# Editing a nanobody against a hemerythrin domain-containing protein

The target is a hemerythrin domain-containing protein from Betaproteobacteria: MKRSFPLIQLSREHHTALVLAKRAGTCVGDAAASAALLSRINSEYAPDLLAHFATEERELPGVVAPIAPSLILRLFNEHSQLRAFLARIHAGDVTALQPFGELLAAHVRFEERELFPCFETTSNN

The starting nanobody, numbered sequentially rather than by an antibody scheme: DVQLQESGGGLVQAGGSLRLSCAASGSISSIIVIGWWRQAPGKEREFVARITSDGSIDLADSVKGRFTISIDSAENTLALQMNRLKPEDTAVYYCFAVARSAYWGQGTQVTVSS

Predicted structure:
Amino acid sequence: MKRSFPLIQLSREHHTALVLAKRAGTCVGDAAASAALLSRINSEYAPDLLAHFATEERELPGVVAPIAPSLILRLFNEHSQLRAFLARIHAGDVTALQPFGELLAAHVRFEERELFPCFETTSNN
Amino acid sequence: DVQLQESGGGLVQAGGSLRLSCAASGSISSIIVIGWWRQAPGKEREFVARITSDGSIDLADSVKGRFTISIDSAENTLALQMNRLKPEDTAVYYCFAVARSAYWGQGTQVTVSS
Repeated sequence: MKRSFPLIQLSREHHTALVLAKRAGTCVGDAAASAALLSRINSEYAPDLLAHFATEERELPGVVAPIAPSLILRLFNEHSQLRAFLARIHAGDVTALQPFGELLAAHVRFEERELFPCFETTSNN
Repeated sequence: DVQLQESGGGLVQAGGSLRLSCAASGSISSIIVIGWWRQAPGKEREFVARITSDGSIDLADSVKGRFTISIDSAENTLALQMNRLKPEDTAVYYCFAVARSAYWGQGTQVTVSS
């Protein structure tokens, strides 16, 4: 892993997010697994994810927006959608798990493939 | 398109106050976040404060309790009330908005003398 500070910690958190996303997809049709995962998201994963989103929103726009404003637009839009899914999960809506997992995985890939490389190129140059 | 125009910067002694304003015009109904970043000489641009379209406010730890951010939606104006200013608050302050793209104002200088 070749990420620079502050991206190193954010990238480590992405591993946990991808595991969560996979679990959210594998719970489909299993009521007990879905209820257990929903409870674990609310008590354990959601606070860390919300903190993760806030850190990215504080750190990335100043560096990236002058060069690639569309990446920052996507960051805020997808964070807004993920927060809305987390609110549904907090309210007990197990049907939010699958679309949450799908978006979370796609969002992590966007950040690792497009957003973080843009930040690193801009910051190191 | 969104246009942002900052005002209210200037020179002030430590412990003093300033109020920055950012007038937004154009396609402002599409704004999902608006806020303030600042850049001190020789440093990277850093987050100060923002409001999202749902009304949620976030402030940098270094300014909590001293700075207040607000919107007058009837006037389409973002304000930053800066109290108990310190020399380390010296920077160019930029209004920033995200809508269909990301938009920066041109910046306003704040200088806090010791």

All structures and binding outcomes here are computed predictions, and none has been measured.

## Round 1

Q: Will Thr52Arg and Leu59Ile let the binder engage the target more strongly?

A: No, it is predicted to engage less strongly, and the starting design remains the reference. In the binder's CDR2 loop, Thr52 has no steady target partner and Leu59 only grazes target Arg58. The variant cannot be placed reliably on the target, and those sparse original contacts do not explain the decline.

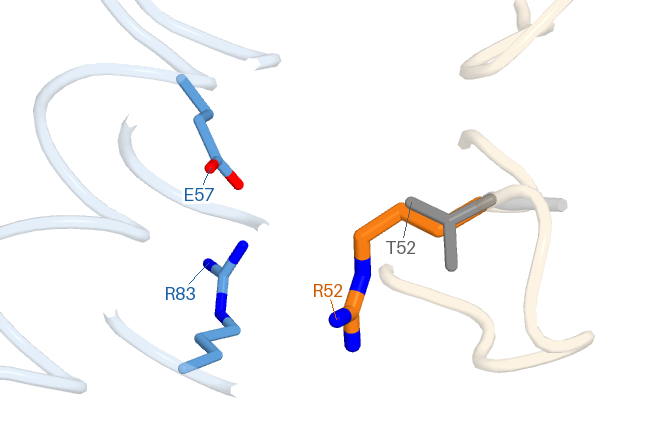
Thr52Arg near target Glu57 and Arg83, overlaid on the reference pose, with the old side chain gray, the new one orange and target residues blue. These views use one predicted model apiece and draw its polar contacts as dashes; the text goes by what most predictions agree on, which may be fewer bonds.

## Round 2

Q: Is the interaction likely to be reinforced by Asp58Glu and Arg100Tyr?

A: No, it is predicted to be greatly undermined, so both are dropped. Binder Asp58 forms a salt bridge with target Arg58, while Arg100 in CDR3 brushes target Leu73. Glutamate keeps the charge but adds a carbon, which may spoil the bridge's geometry, although the new contacts are uncertain and the tyrosine could also matter.

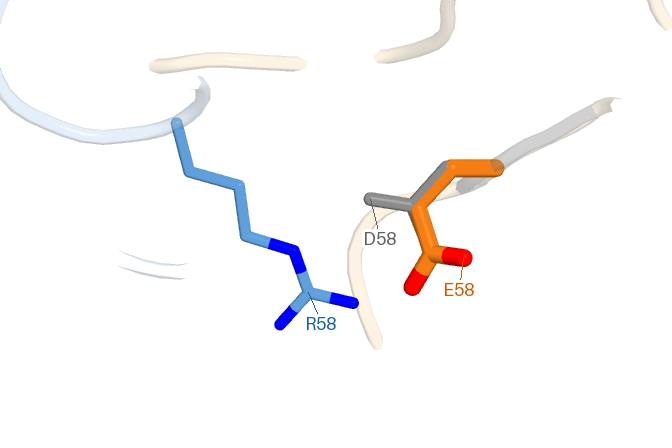
Asp58Glu beside target Arg58, with the variant laid onto the reference pose.

## Round 3

Q: Could Arg50Ala and Ala102Phe cost the binder some of its grip?

A: Yes, the predicted grip loosens sharply, and the reference stands. Binder Arg50 pairs with target Glu57, though it lies near the like charge of target Arg83, and binder Ala102 rests against target Pro69. No dependable pose emerges for the variant. Alanine cannot keep the salt bridge, and phenylalanine may be too large for a spot that suits a methyl group.

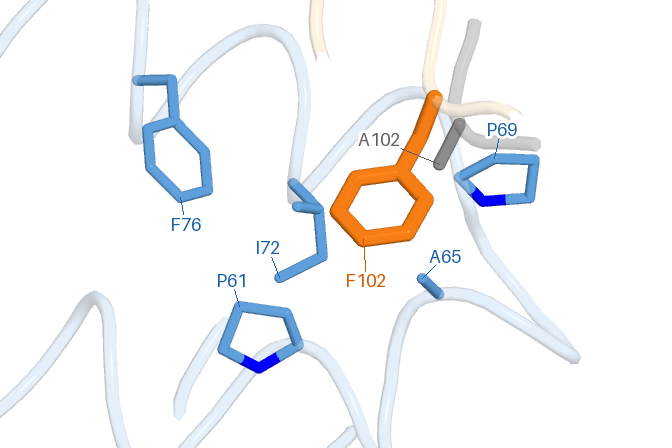
Ala102Phe with target Pro61, Ala65, Pro69, Ile72 and Phe76.

## Round 4

Q: Do Arg100Lys and Ser101Tyr make this a better or a worse binder?

A: A worse binder, by prediction, so neither is kept. Both original CDR3 residues lightly touch target Leu73, and Ser101 also skims target Pro69. Lysine preserves the charge, making the bulky tyrosine the more drastic change, but the variant's placement is too uncertain to show a cause.

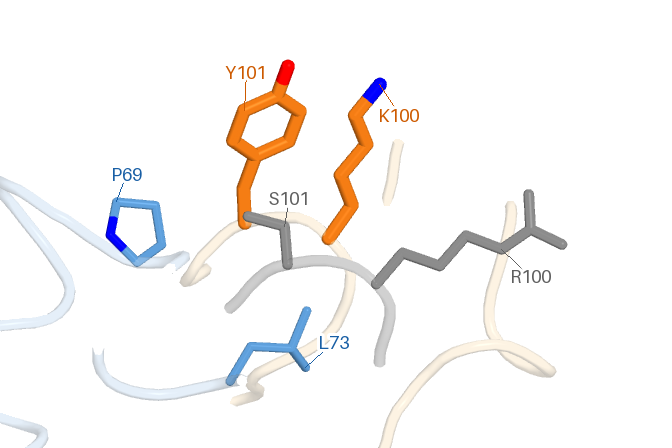
Ser101Tyr and Arg100Lys near target Pro69 and Leu73.

## Round 5

Q: Where does the combination of Thr52Arg, Val98Leu and Arg100Thr belong: stronger binder, weaker binder or no change?

A: Stronger binder, as computed, and it becomes the reference. Unlike threonine, binder Arg52 forms a salt bridge with target Glu57 and lies against target Arg83, despite their shared charge. Binder Leu98 keeps valine's contacts with target Leu73 and Phe76 and adds Ile72. Binder position 100 still only grazes target Leu73, while binder Ile32 loses its packing against target Phe76.

The new bridge and wider hydrophobic contact are plausible gains. However, Thr52Arg was also in the losing pair of round 1, so its companions appear to matter.

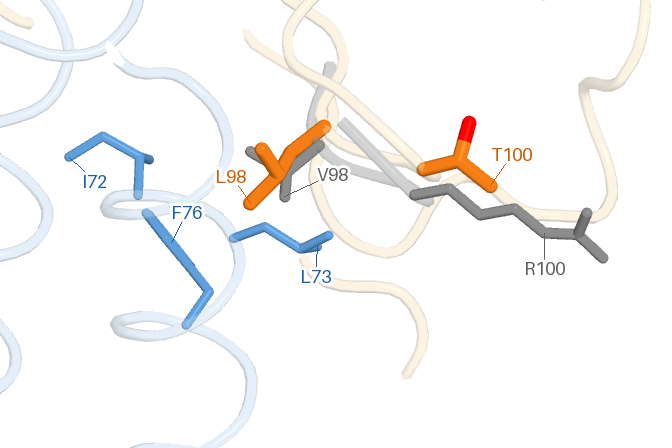
Val98Leu and Arg100Thr with target Ile72, Leu73 and Phe76.

## Round 6

Q: Does the variant with Asp58Leu and Ser101Ala enhance binding?

A: No, it greatly reduces predicted binding and is set aside. Leucine resembles aspartate in shape but has no charge to offer target Arg58. Binder Ser101 has only a glancing contact with target Pro69, so the lost salt bridge is the likelier cause, though there is no reliable pose to confirm it.

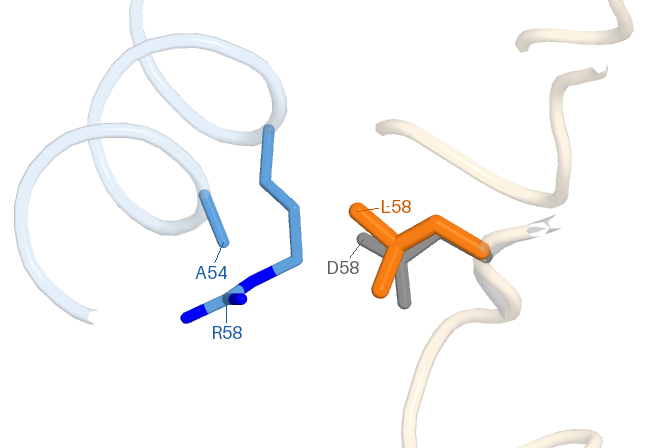
Asp58Leu near target Ala54 and Arg58.

## Round 7

Q: Will the binder engage more strongly with Asp58Thr and Leu59Val?

A: No, far less strongly in the prediction, and the reference is unchanged. Binder Leu59 merely brushes target Arg58, whereas binder Asp58 pairs with its charge. The new contacts cannot be established, but the result suggests that a polar, neutral threonine is no substitute for the carboxylate.

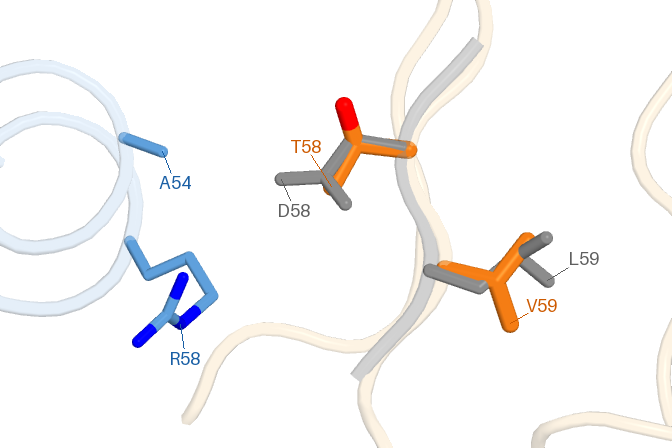
Asp58Thr and Leu59Val near target Ala54 and Arg58.

## Round 8

Q: Are Ile32Ser and Arg52Gln likely to reinforce the interaction?

A: No, they are expected to undermine it, and both are discarded. Binder Gln52 loses arginine's salt bridge to target Glu57 and its packing against target Arg83. In CDR1, Ser32 gives up isoleucine's light contacts with target Leu73, Phe76 and Asn77. Binder Leu98 also slips off target Ile72. New packing by binder Glu44 against target Val63, and by binder Trp104 against target Ala65, apparently fails to compensate.

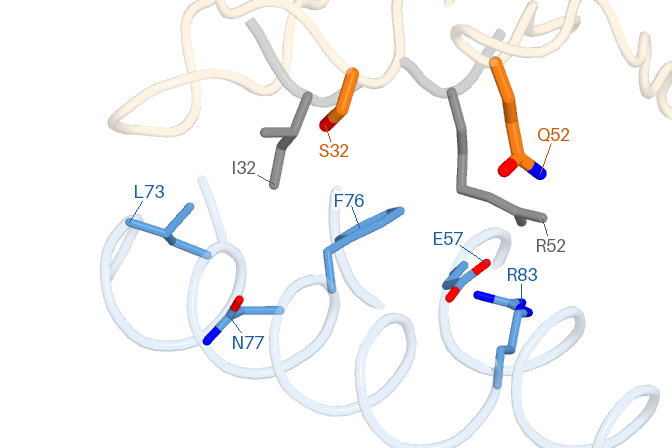
Arg52Gln and Ile32Ser with target Glu57, Leu73, Phe76, Asn77 and Arg83.

## Round 9

Q: Could Val33Met and Leu98Trp cost the binder some grip?

A: Yes, the modelled grip loosens greatly, so neither carries forward. Binder Val33 and Leu98 both press against target Phe76, with Leu98 also meeting target Ile72 and Leu73. The replacements are hydrophobic but larger and may crowd this helical surface. That remains an inference, since the variant finds no convincing pose.

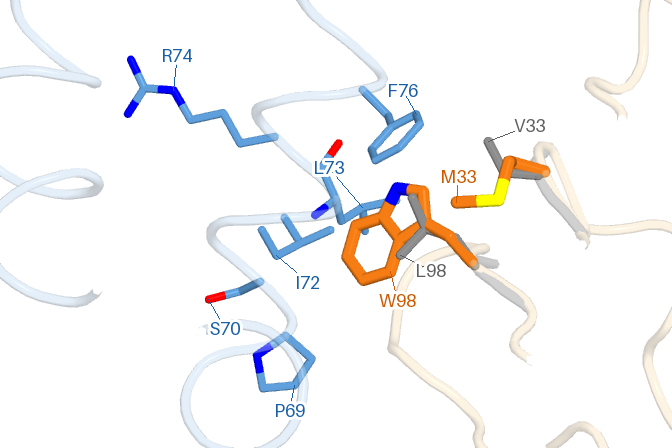
Leu98Trp and Val33Met overlaid on the reference pose, with target Pro69, Ser70, Ile72, Leu73, Arg74 and Phe76.

## Round 10

Q: Is this a better or a worse binder with Leu98Ile and Ser101Val?

A: A far worse one, as predicted, and the reference stays. Binder Leu98 spans target Ile72, Leu73 and Phe76, while binder Ser101 just reaches target Pro69. Both edits add branching next to the backbone, yet the similarly branched valine fits position 98 in the starting design. With the new pose unresolved, the contacts do not explain so large a drop.

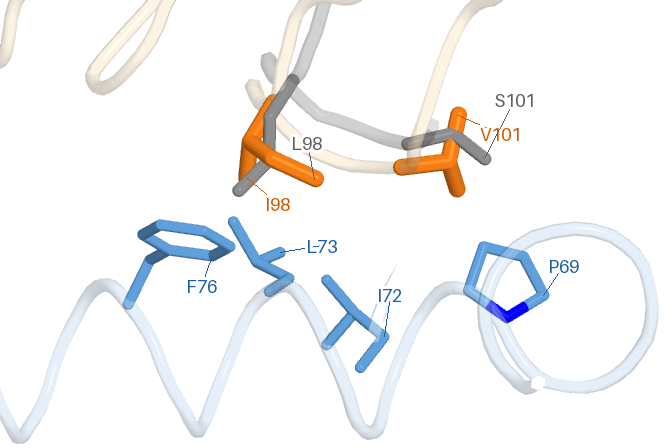
Leu98Ile and Ser101Val with target Pro69, Ile72, Leu73 and Phe76.

## Round 11

Q: Which bin fits Arg50Lys with Leu98Val: stronger binder, weaker binder or no change?

A: Stronger binder, by prediction, and this is the new reference. Binder Arg50 by now hardly touches target Glu57, whereas Lys50 lies against it and forms a salt bridge. Restoring binder Val98 gives up target Ile72 but keeps Leu73 and Phe76. Binder Ala102 picks up Ile72, and binder Ile32 settles against target Phe76 and Asn77. The smaller valine may let these neighbors approach, though either edit could account for the gain.

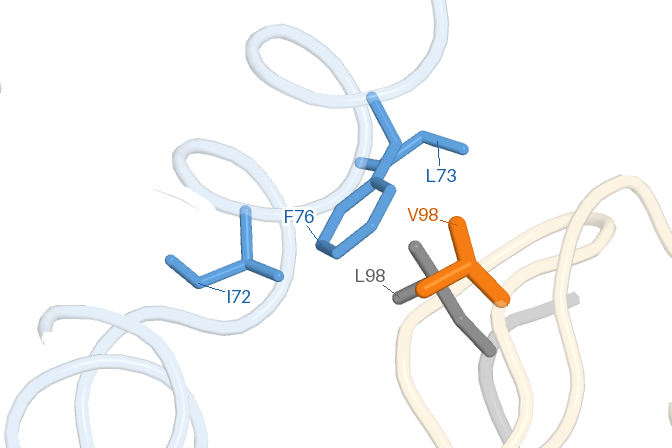
Leu98Val beside target Ile72, Leu73 and Phe76.

## Round 12

Q: Do Lys50Ile and Leu59Ile enhance binding to the target?

A: Yes, they enhance predicted binding, and both join the reference. Binder Ile50 trades lysine's salt bridge for faint contacts with target Glu57 and Phe76, and binder Ile59 loses leucine's slight touch on target Arg58. Elsewhere, binder Phe96 exchanges target Ala65 for Phe76, and binder Lys64 no longer sits near the positive target Arg58.

The edited residues' own contacts do not explain the gain. It may come indirectly from aromatic packing and reduced repulsion, while binder Arg52 still pairs with target Glu57.

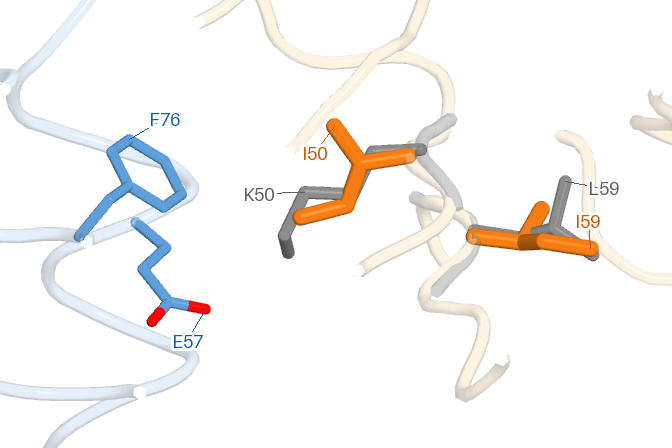
Lys50Ile and Leu59Ile with target Glu57 and Phe76.

## Round 13

Q: Will Ile32Val, Asp54Leu and Phe96Leu let the binder engage more strongly?

A: No, computed engagement is much weaker, and all three are dropped. Binder Val32 only grazes target Leu73, Phe76 and Asn77, where isoleucine packs against the last two. Binder Leu96 loses target Phe76 and scarcely reaches Pro61, both partners of the original ring. Binder Leu54 lacks aspartate's faint contact with target Arg83, and binder Ala102 leaves target Ile72. Shrinking two hydrophobic side chains probably leaves the interface underfilled.

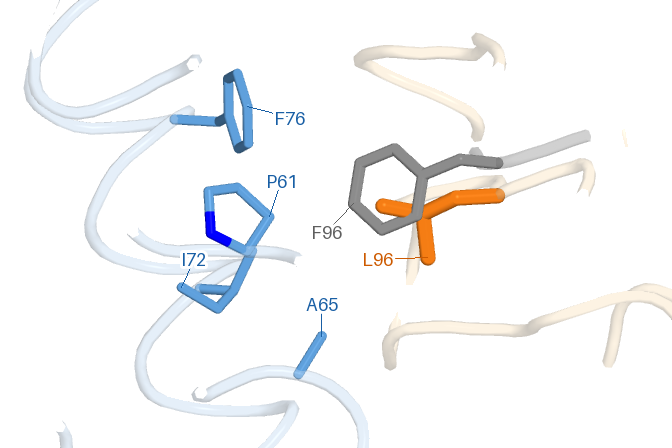
Phe96Leu with target Pro61, Ala65, Ile72 and Phe76.

## Round 14

Q: Is the interaction likely to be reinforced by Val33Gly, Ile50Thr and Phe96Arg?

A: No, it is predicted to be severely undermined, so the reference holds. All three original binder residues meet target Phe76, Ile50 only lightly, and Phe96 also covers target Pro61. The variant has no trustworthy placement. Removing nonpolar surface and bringing a charge to this hydrophobic patch could both be costly.

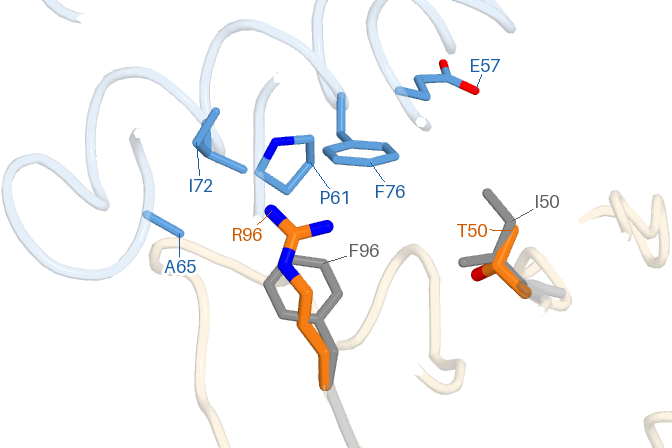
Phe96Arg and Ile50Thr overlaid on the reference pose, with target Glu57, Pro61, Ala65, Ile72 and Phe76.

## Round 15

Q: Could Ile50Met, Ala99Pro and Ala102Leu cost the binder some of its grip?

A: Yes, the expected grip is far looser, and none is retained. Binder Met50 packs against target Glu57 more than isoleucine does, and binder Asp58 gains packing against target Arg58. Binder Pro99 brushes target Asn77 in addition to Leu73. However, binder Leu102 keeps target Ile72 but loses Pro69, while binder Phe96 and Trp104 lose target Pro61 and Gly62, respectively. A bulkier or stiffer CDR3 may prop the surfaces apart.

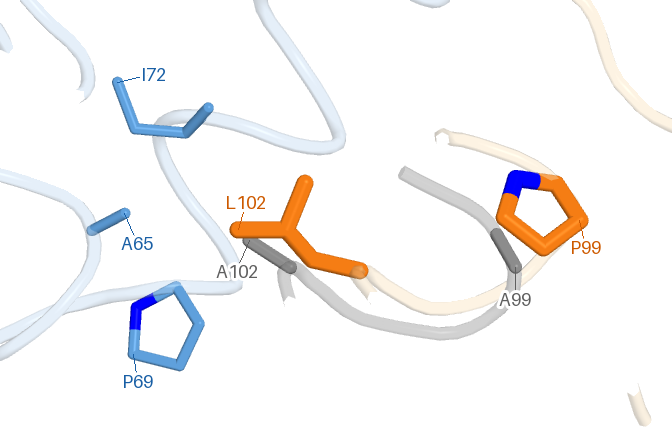
Ala102Leu and Ala99Pro with target Ala65, Pro69 and Ile72.

## Round 16

Q: Do Val33Asp and Val98Met yield a better or a worse binder?

A: A much worse binder in the prediction, leaving the reference in place. Binder Asp33 still meets target Phe76 but puts a negative charge near target Glu57. Binder Met98 adds target Ile72 to valine's contacts, and binder Ile50 gains packing against target Phe76. Meanwhile, binder Phe96, Ala102 and Trp104 lose target Pro61, Ile72 and Gly62, respectively. Repulsion, crowding by the longer methionine, or both may be responsible.

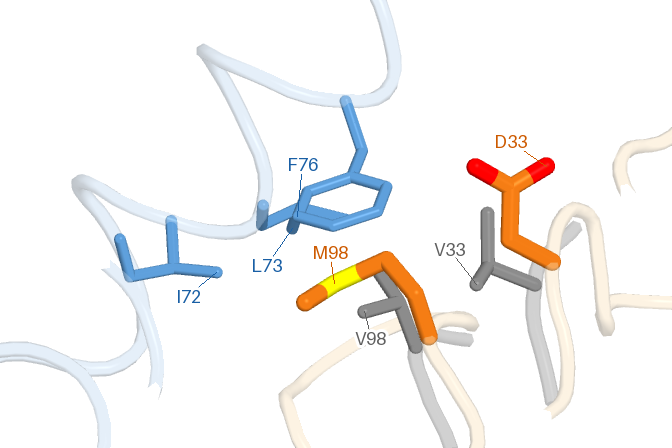
Val98Met and Val33Asp with target Ile72, Leu73 and Phe76.

## Round 17

Q: How does the trio of Asp54Ile, Asp58Ile and Phe96Ser sort: stronger binder, weaker binder or no change?

A: Weaker binder, by a wide predicted margin, and it is not adopted. Binder Asp54 only skims target Arg83, but binder Asp58 bridges to target Arg58 and binder Phe96 contacts target Pro61 and Phe76. Although the variant's pose is uncertain, losing both that salt bridge and the aromatic ring plausibly removes two anchors at once.

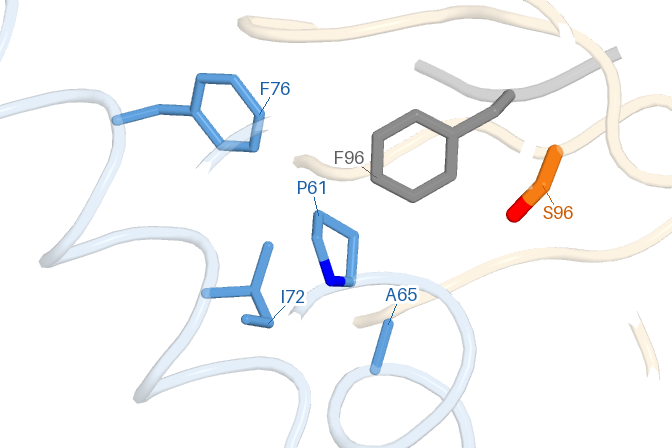
Phe96Ser with target Pro61, Ala65, Ile72 and Phe76.

## What the predictions favor

The best design overall comes from round 12: DVQLQESGGGLVQAGGSLRLSCAASGSISSIIVIGWWRQAPGKEREFVAIIRSDGSIDIADSVKGRFTISIDSAENTLALQMNRLKPEDTAVYYCFAVATSAYWGQGTQVTVSS

It differs from the start by Arg50Ile, Thr52Arg, Leu59Ile and Arg100Thr, and is predicted to bind far better, with a confidently modelled interface.

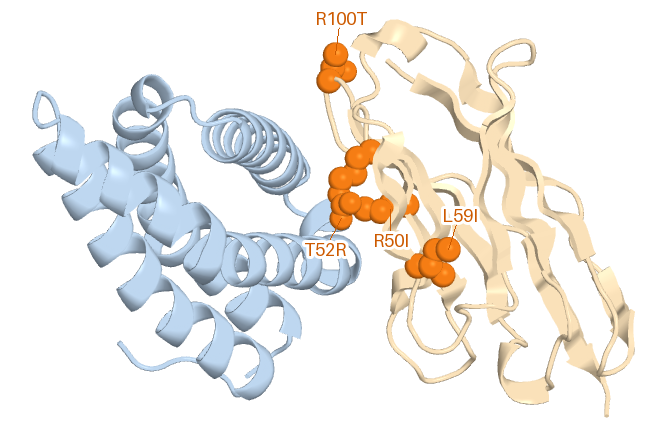
The final complex, with the target pale blue, the binder pale orange and side chains that differ from the start as orange spheres.

The predictions favor closely fitted hydrophobic side chains against the target's helices. Binder Ile32, Val33, Phe96 and Val98 gather around target Phe76, and the small binder Ala102 meets target Pro69 and Ile72. The binder's framework adds aromatic support, with Trp37 on target Pro61, Phe47 on target Arg58, and Trp104 on target Gly62 and Ala65.

They also favor two salt bridges: binder Asp58 to target Arg58, and binder Arg52 to target Glu57. With Arg52 present, binder position 50 need not be charged.

Because every round combines edits, the cautions rest on patterns rather than isolated effects. Every variant that replaces binder Asp58, Phe96 or Val33, or enlarges Ala102, is predicted to be far worse, and both that shrink Ile32 also lose ground. At binder position 98, valine and leucine appear in improved designs, while isoleucine, methionine and tryptophan appear only in much poorer ones. The predictions favor keeping both charge pairs while avoiding large jumps in size or new charges in the hydrophobic patch.